The target is an archaeal DUF59 domain-containing protein.

Target sequence: MPMMTDLAEEVRKALAKLRNPVSNAPEIFLECDVVIEKMGENILHIILYARDPYSPKLLIYAEAAKRIASKTPGVAKVYVEVRNHFMAEQINLMLNG

Starting antibody Fv, with heavy chain (HC) and light chain (LC) each numbered sequentially: VH: QVQLQQPGAELVQPGTSVRLSCKASGYDFTDDYMHWVKQRPGQGLEWIGEIDPDKGTTNYNEKFKTKATLTVDKSSSTAYMQLSSLTSEDSAVYYCTRSQIGFTALDYWGQGTLVTVSA VL: DIQMTQSPASLSASVGETVTITCRASGNILGLLAWYQQKQGKSPQLLVYNADNLADGVPSRFSGSESGTQYSLKINSLQPEDFGSYYCQHLVLFKLTFGSGTKLELK

Predicted structure:
Amino acid sequence: MPMMTDLAEEVRKALAKLRNPVSNAPEIFLECDVVIEKMGENILHIILYARDPYSPKLLIYAEAAKRIASKTPGVAKVYVEVRNHFMAEQINLMLNG
Amino acid sequence: QVQLQQPGAELVQPGTSVRLSCKASGYDFTDDYMHWVKQRPGQGLEWIGEIDPDKGTTNYNEKFKTKATLTVDKSSSTAYMQLSSLTSEDSAVYYCTRSQIGFTALDYWGQGTLVTVSA
Amino acid sequence: DIQMTQSPASLSASVGETVTITCRASGNILGLLAWYQQKQGKSPQLLVYNADNLADGVPSRFSGSESGTQYSLKINSLQPEDFGSYYCQHLVLFKLTFGSGTKLELK
């Protein structure tokens, strides 16, 4: 039964529903390459690779990703990590501290 | 039309508990986070905490972690906050207010419930 | 935890003046700041989200800006309905903080 693949796919679908309130564009996938990894039974690690390493509001996208994944049925814990951004270390401390 | 409906007032005795309600309408109650905010007369706004109505998970301001308990009833689209061990310091207006994910702001507010803890 | 220092605590101004209210964050908050207006006896209302985006229905005389860790709300050409209290707000994950507020009064 491919439940773990299904969970990552469900989270990916949920992330795609987030739209910019002005442009109605799917912000996360426009701004980031997204990798979703299993870390445990119901534990996901979401890695956001910034397309623009200087995106001024990348923390907004990362925070949204964590909240969306946390609301997805079957997900007990989510770790979100940002890469390829000049503020990545600070953002990751805020997301996980 | 998004609306958050709260009763206008509650008069309560010290040392008791009270449960405040916030009825949501005009949107899918489980899509967004519900927040509670305290405002004492003539004072600023204090965040109490948030609840995800879908999973029931809560996050509290540390100051209120033993004072407030947030719950929801999904079938009635109603959020609740219970305040325990009431003192005069708890006399305030309490707002419920909504945040949307990706929107780092509280976009709709209830009218507030004035809680008066009588001496 | 990020602390928000809002200033001034009160401000007197005349109709037609331009005023600026500020919030300074104790650390980098990357534009995750909102502004609210609260008129006497009413609920707060959202004015600005994500530092510089006006909420629906907010007049263009309001504007938000960011410089480093300092955030400003500017009100051009004050109108009678603009007097009241103003609050900034920061939200990151599961921590929300309001500024202490600014009471804007008619001179």

Every structure here, and every verdict on whether an edit strengthens, weakens or maintains binding, comes from computation rather than measurement.

What happens if CDR-H1 takes the edit HC Y33H? It is expected to hurt badly, and the starting design remains the template. HC Tyr33 lies against the target's Arg67 and Lys71, whereas the histidine variant cannot be placed reliably on the target. The smaller ring probably covers too little of those long side chains.

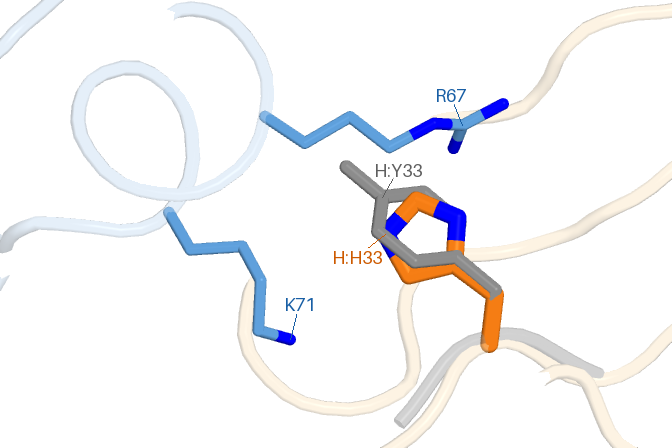
HC Y33H is overlaid on the earlier pose beside target Arg67 and Lys71, with the old side chain gray, the new one orange and target residues blue. Each close-up shows one of several predicted models, with close polar atoms joined by dashes; some don't hold up in repeat predictions, and the text doesn't count them.

How does HC D54E, in CDR-H2, fare? It scores above the template and replaces it. Both aspartate and glutamate only graze the target's Lys71, so the contacts do not explain the gain. A longer reach toward that positive charge is one possibility.

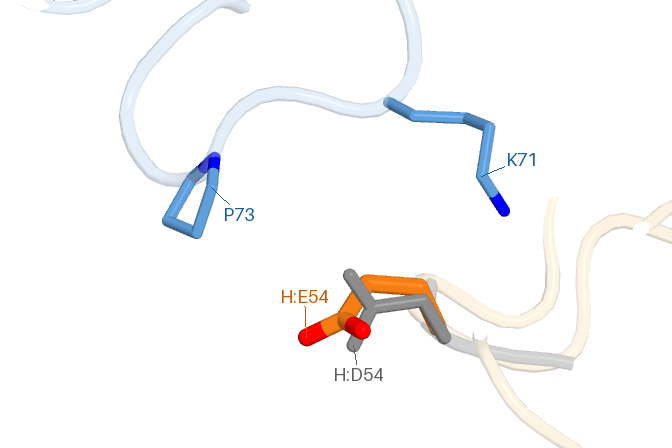
HC D54E is shown with target Lys71 and Pro73.

What does LC L93S do in CDR-L3? It is predicted to improve binding and is carried forward. LC Leu93 rests on the target's Glu63, Lys66 and Leu95, with backbone hydrogen bonds to Glu63 and Arg67. Serine keeps the Glu63 bond and the Leu95 contact, gives up the Arg67 bond, and hydrogen-bonds to Lys66.

Elsewhere, HC Tyr33 now bonds to the backbone of target Arg67, HC Ser99 also bonds to that arginine, and HC Phe103 reaches target Leu18, while HC Ile101 leaves target Ala64 and Arg67. A smaller residue may let both chains settle more favorably against the helix.

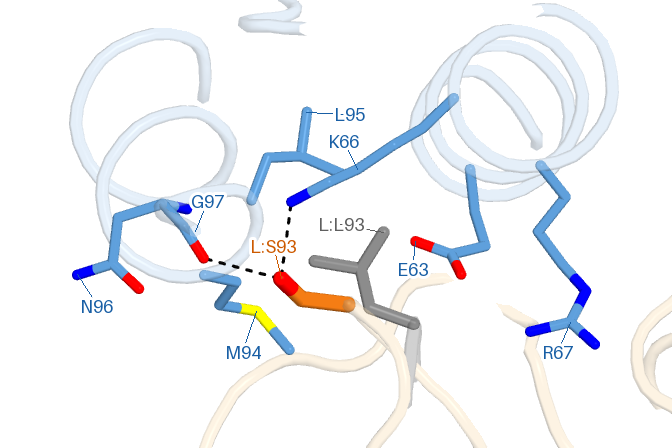
LC L93S is shown near target Glu63, Lys66, Arg67 and Leu95.

What about LC G31I, which adds a side chain to CDR-L1? It scores level with the template and is not kept. Glycine hardly reaches the target's Ile60, while isoleucine lies against both Pro56 and Ile60. Extra hydrophobic contact does not automatically bring a predicted gain.

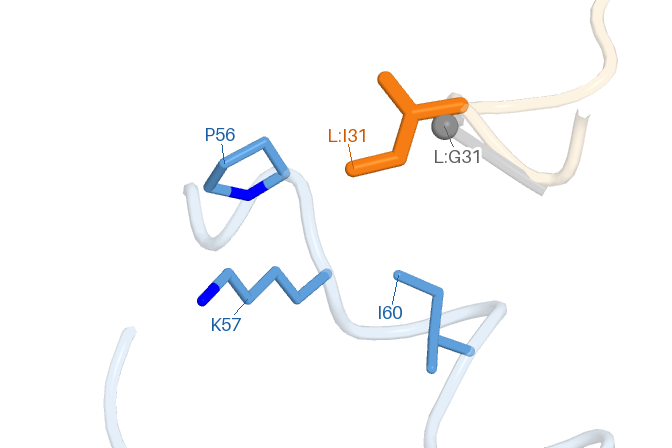
LC G31I is shown with target Pro56, Lys57 and Ile60.

How does HC Y33L compare with the template? It scores far below, so tyrosine stays. Leucine only brushes the target's Arg67 and Lys71 and lacks the hydrogen bond to the Arg67 backbone. HC Ser99 also loses its bond to that arginine, although HC Ile101 regains contact with it. Taken with histidine, this suggests the site needs tyrosine's broad ring and far-reaching hydroxyl.

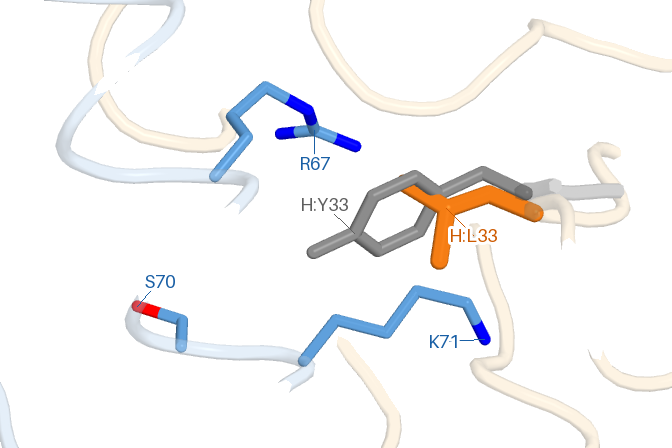
HC Y33L is shown with target Arg67, Ser70 and Lys71.

What follows from combining HC K55E with LC L30I/G31I/S93H? The set is predicted to impair binding severely and is dropped. No dependable pose emerges. In the template, HC Lys55 hydrogen-bonds to the backbone of target Ser70, Thr72 and Val75, at the end of a helix, where exposed carbonyls would suit lysine and repel glutamate. But the set also reshapes LC Leu30, which covers target Leu59, Met87 and Ile91, and puts bulk back at LC position 93, so no single edit can be blamed.

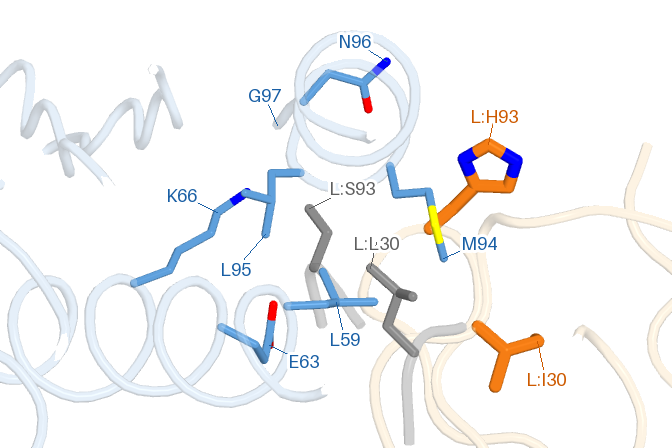
LC L30I/S93H is overlaid on the earlier pose near target Leu59, Glu63, Lys66 and Leu95.

What does HC D32E change in CDR-H1? Predicted binding holds steady, and the template stands. Either acid makes only glancing contact with the target's Lys71, so the extra length seems to matter little here.

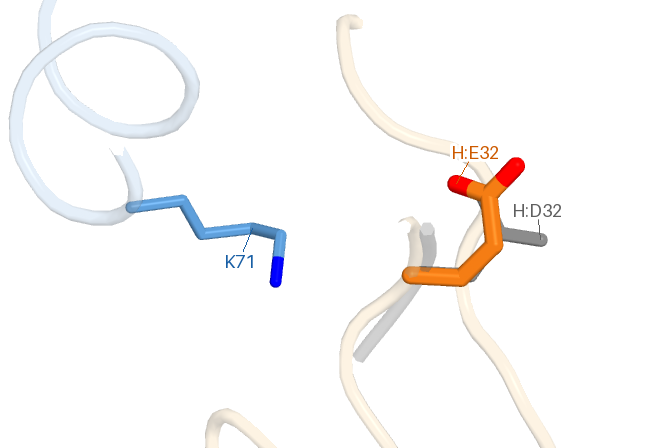
HC D32E is shown with target Lys71.

What if HC E50L comes together with LC N28D/L32N/D52K? This is expected to hurt greatly, and none of it is retained. The variant has no trustworthy pose. The edits remove the acids that pair HC Glu50 with target Arg67 and LC Asp52 with target Lys57. They also put a charge beside target Met87 and a polar amide where LC Leu32 meets target Leu59, Ile60 and Glu63. Losing the partner of Arg67 is a plausible cause, but it is not tested alone.

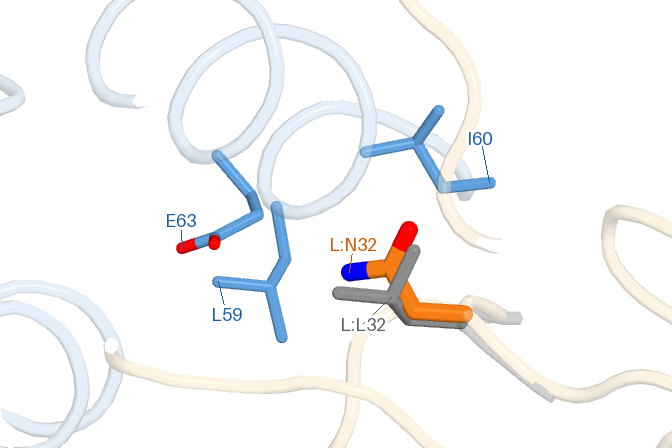
LC L32N is overlaid on the earlier pose beside target Leu59, Ile60 and Glu63.

What happens when LC S93A removes a hydroxyl? The design scores about the same, and serine stays. Alanine loses the hydrogen bond to the target's Lys66 but keeps the backbone bond to Glu63 and the contact with Leu95. Serine's advantage over leucine therefore probably owes more to small size than to its hydroxyl.

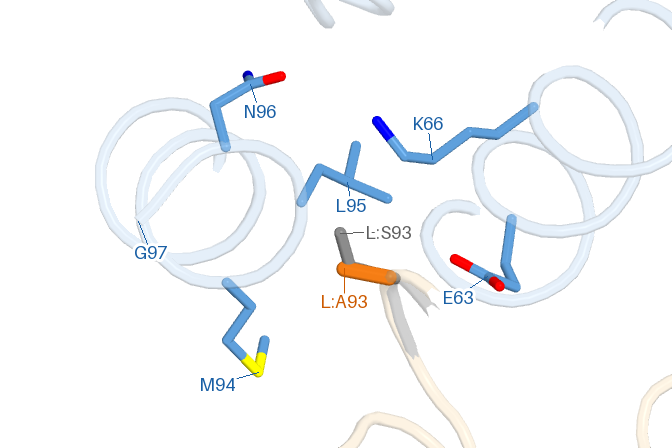
LC S93A is shown near target Glu63, Lys66 and Leu95.

And next door, what does LC V92Y do? It is predicted to impair binding and is set aside. Tyrosine meets the target's Met94 just as valine does, but the hydrogen bond between HC Ser99 and target Arg67 disappears. The larger ring may shift the antibody without finding a new partner.

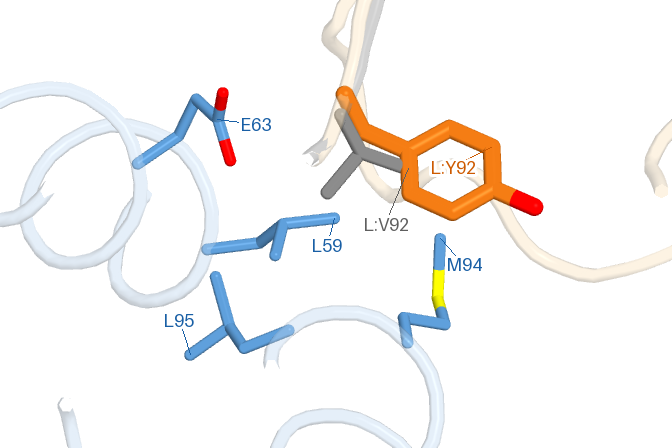
LC V92Y is shown with target Leu59, Glu63, Met94 and Leu95.

How does LC D52E play out in CDR-L2? No real change in binding is predicted, so the template is unaltered. Aspartate forms a salt bridge with the target's Lys57, whereas glutamate makes no lasting contact. That bridge apparently contributes little.

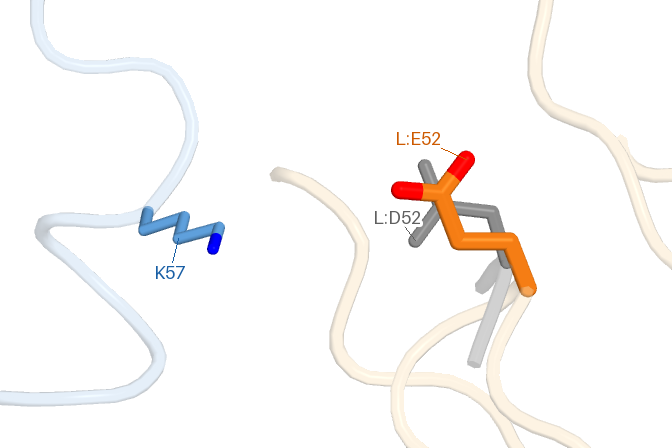
LC D52E is shown with target Lys57.

What is the effect of LC F94L in CDR-L3? It scores far below the template and is discarded. Phenylalanine lies against the target's Lys66 and Arg67, while leucine merely skims Glu63 and Arg67. HC Ser99 and LC Leu91 lose hold of that arginine too, and a new bond from LC Ser93 to the backbone of target Met94 does not compensate. As at HC position 33, an aromatic face seems to suit these basic side chains better than a branched aliphatic group.

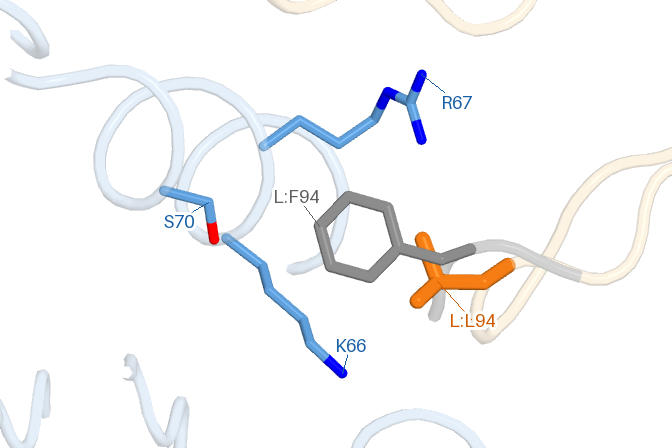
LC F94L is shown with target Lys66, Arg67 and Ser70.

What comes of HC I101L/T104S/A105S, in CDR-H3, together with LC L32T? The combination is expected to help and becomes the template. HC Leu101 keeps isoleucine's contacts with the target's Ile68 and Lys71. HC Ser104 grazes only target Glu63, where threonine also grazed Arg67, and HC position 105 stays clear of the target. LC Thr32 retains target Leu59 and Ile60 but lets go of Glu63.

Meanwhile LC Val92 gains target Leu59, HC Phe103 leaves target Leu18, and LC Leu91 leaves target Arg67. Smaller side chains near Glu63 may ease the fit, but the contacts offer no clear explanation, and the credit belongs to the set.

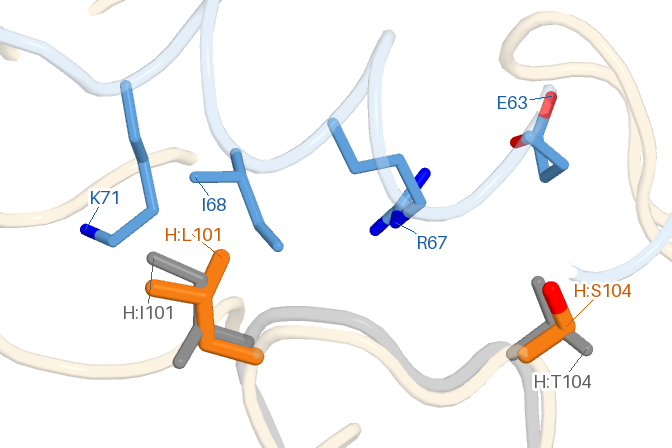
HC I101L/T104S is shown with target Glu63, Arg67, Ile68 and Lys71.

Where does HC D52G/E54K/S104T with LC V92L lead? It is predicted to impair binding sharply, and the template is kept. No convincing pose is found. Glycine removes the salt bridge from HC Asp52 to the target's Lys71, and HC Lys54 puts a like charge near that lysine. Those are reasonable suspects, but HC position 104 also grows, as does LC Val92, which sits among target Leu59, Met94 and Leu95.

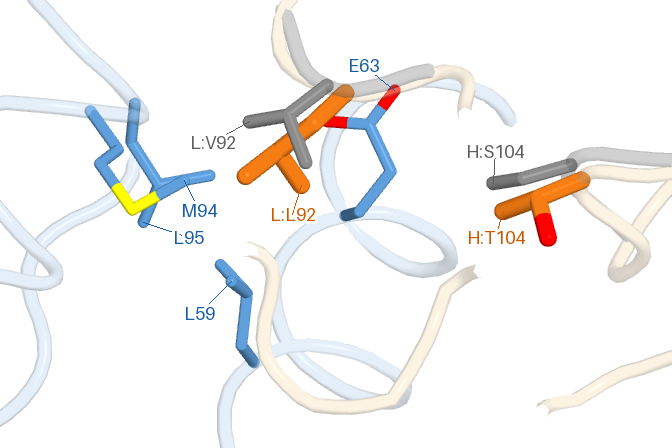
LC V92L and HC S104T are overlaid on the earlier pose near target Leu59, Glu63, Met94 and Leu95.

How about HC D32L/Y33R/K55L with LC S93A? This scores far below the template and goes no further. The antibody adopts a different pose. HC Arg33 pairs with target Glu63 instead of holding Arg67 and Lys71, and HC Leu55 meets target Leu95 and Asn96 instead of the helix end. HC Leu32 and LC Ala93 have no stable contact. Since LC S93A alone was neutral in an earlier template, the HC edits are the likelier cause.

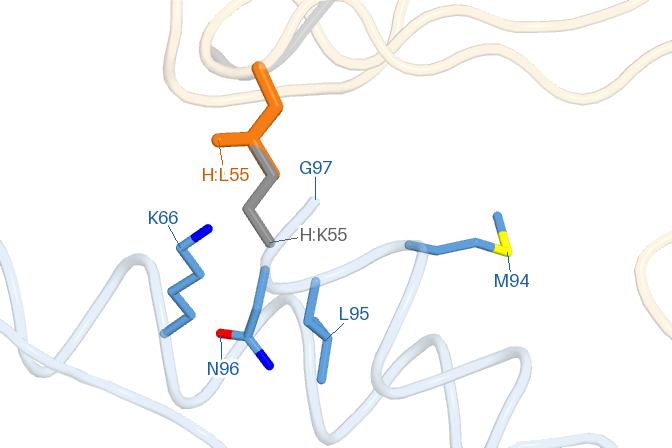
HC K55L is shown near target Lys66, Leu95 and Asn96, with the old binder overlaid on the new pose.

What does LC D52E do in the current template? Again it scores about level and is not adopted. Now neither acid has a persistent contact with the target, which supports the view that the earlier bridge to target Lys57 is dispensable.

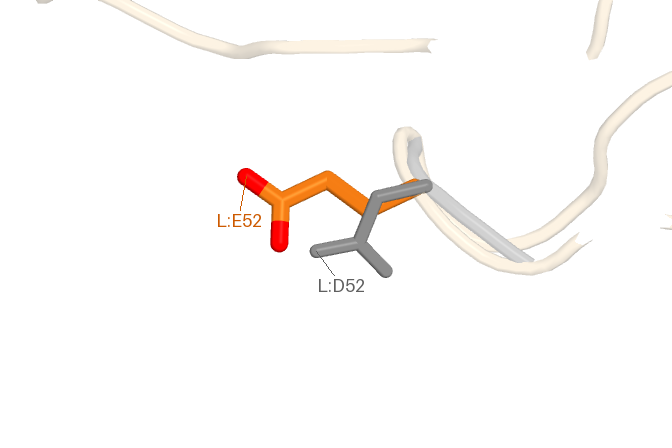
LC D52E is shown with no target residue close enough to draw.

What happens with HC D28T in CDR-H1? It is expected neither to help nor to hurt, so aspartate remains. Neither residue engages the target consistently. A backbone hydrogen bond appears between LC Asn28 and target Gln90, without any predicted benefit.

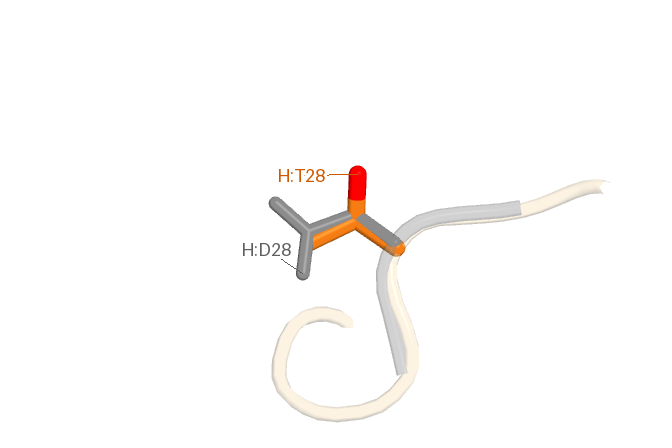
HC D28T is shown with no target residue close enough to draw.

What results from HC G102F with LC I29Y/N50I/S93V? The set is expected to hurt considerably and is not taken up. HC Phe102 reaches the target's Leu18, Glu27 and Tyr61, where glycine made only faint contact with Leu18, Ala64 and Ile68. However, LC position 29 loses target Met94, and LC position 50 trades target Ile60 for Lys57. LC Val93 touches target Met94 and Leu95 but makes none of serine's hydrogen bonds.

HC Tyr33 and Ser99 also lose their bonds to target Arg67, although LC Phe94 gains a backbone bond to target Glu63. The added bulk may push the loops out of position, but the edits cannot be separated.

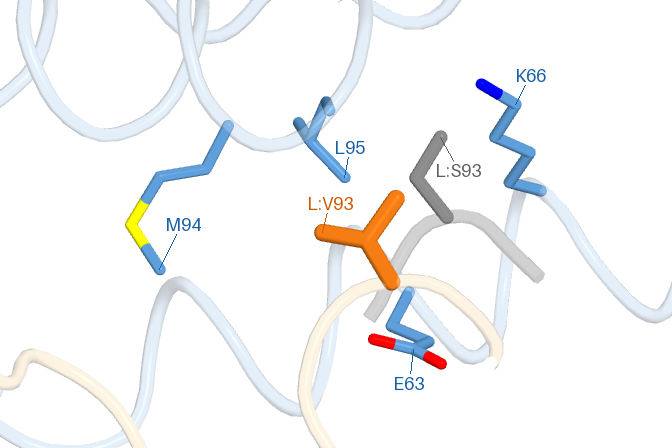
LC S93V is shown with target Glu63, Lys66, Met94 and Leu95.

The best design is the template from round 13, carrying HC D54E/I101L/T104S/A105S and LC L32T/L93S. It scores far above the start and has a confidently predicted interface.

Final sequence: VH: QVQLQQPGAELVQPGTSVRLSCKASGYDFTDDYMHWVKQRPGQGLEWIGEIDPEKGTTNYNEKFKTKATLTVDKSSSTAYMQLSSLTSEDSAVYYCTRSQLGFSSLDYWGQGTLVTVSA VL: DIQMTQSPASLSASVGETVTITCRASGNILGTLAWYQQKQGKSPQLLVYNADNLADGVPSRFSGSESGTQYSLKINSLQPEDFGSYYCQHLVSFKLTFGSGTKLELK

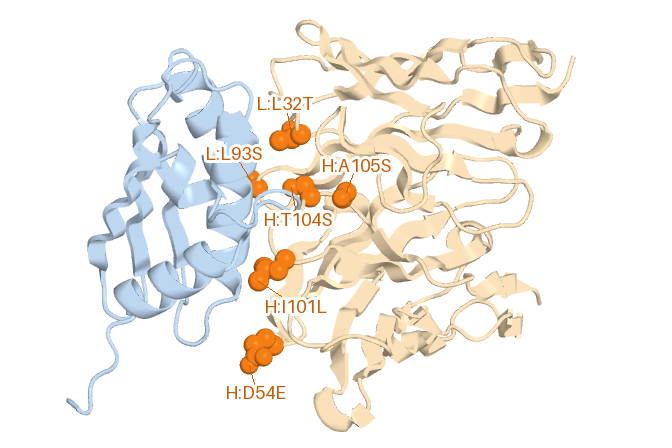
The final complex shows the target in pale blue, the binder in pale orange and side chains that differ from the start as orange spheres.

So what does this target want from a binder? The predictions favor acids and aromatic rings around its basic helix face. HC Glu50 pairs with target Arg67, HC Asp52 pairs with target Lys71, and HC Ser99 adds a hydrogen bond to the arginine. HC Tyr33 and LC Phe94 have the strongest support, since each solo replacement is predicted to cost heavily. HC Lys55 caps the helix end, though it and the salt-bridging acids are changed only within larger sets.

Elsewhere the predictions favor modest side chains: HC Leu101 against target Ile68, and LC Leu30, Thr32 and Val92 over the hydrophobic surface of target Leu59, Ile60, Met87, Ile91, Met94 and Leu95. LC position 93 does best when small, as serine or alanine. The predictions argue against bulk at LC positions 92 and 93, against giving up either aromatic ring, and against edits that loosen the hold on target Arg67.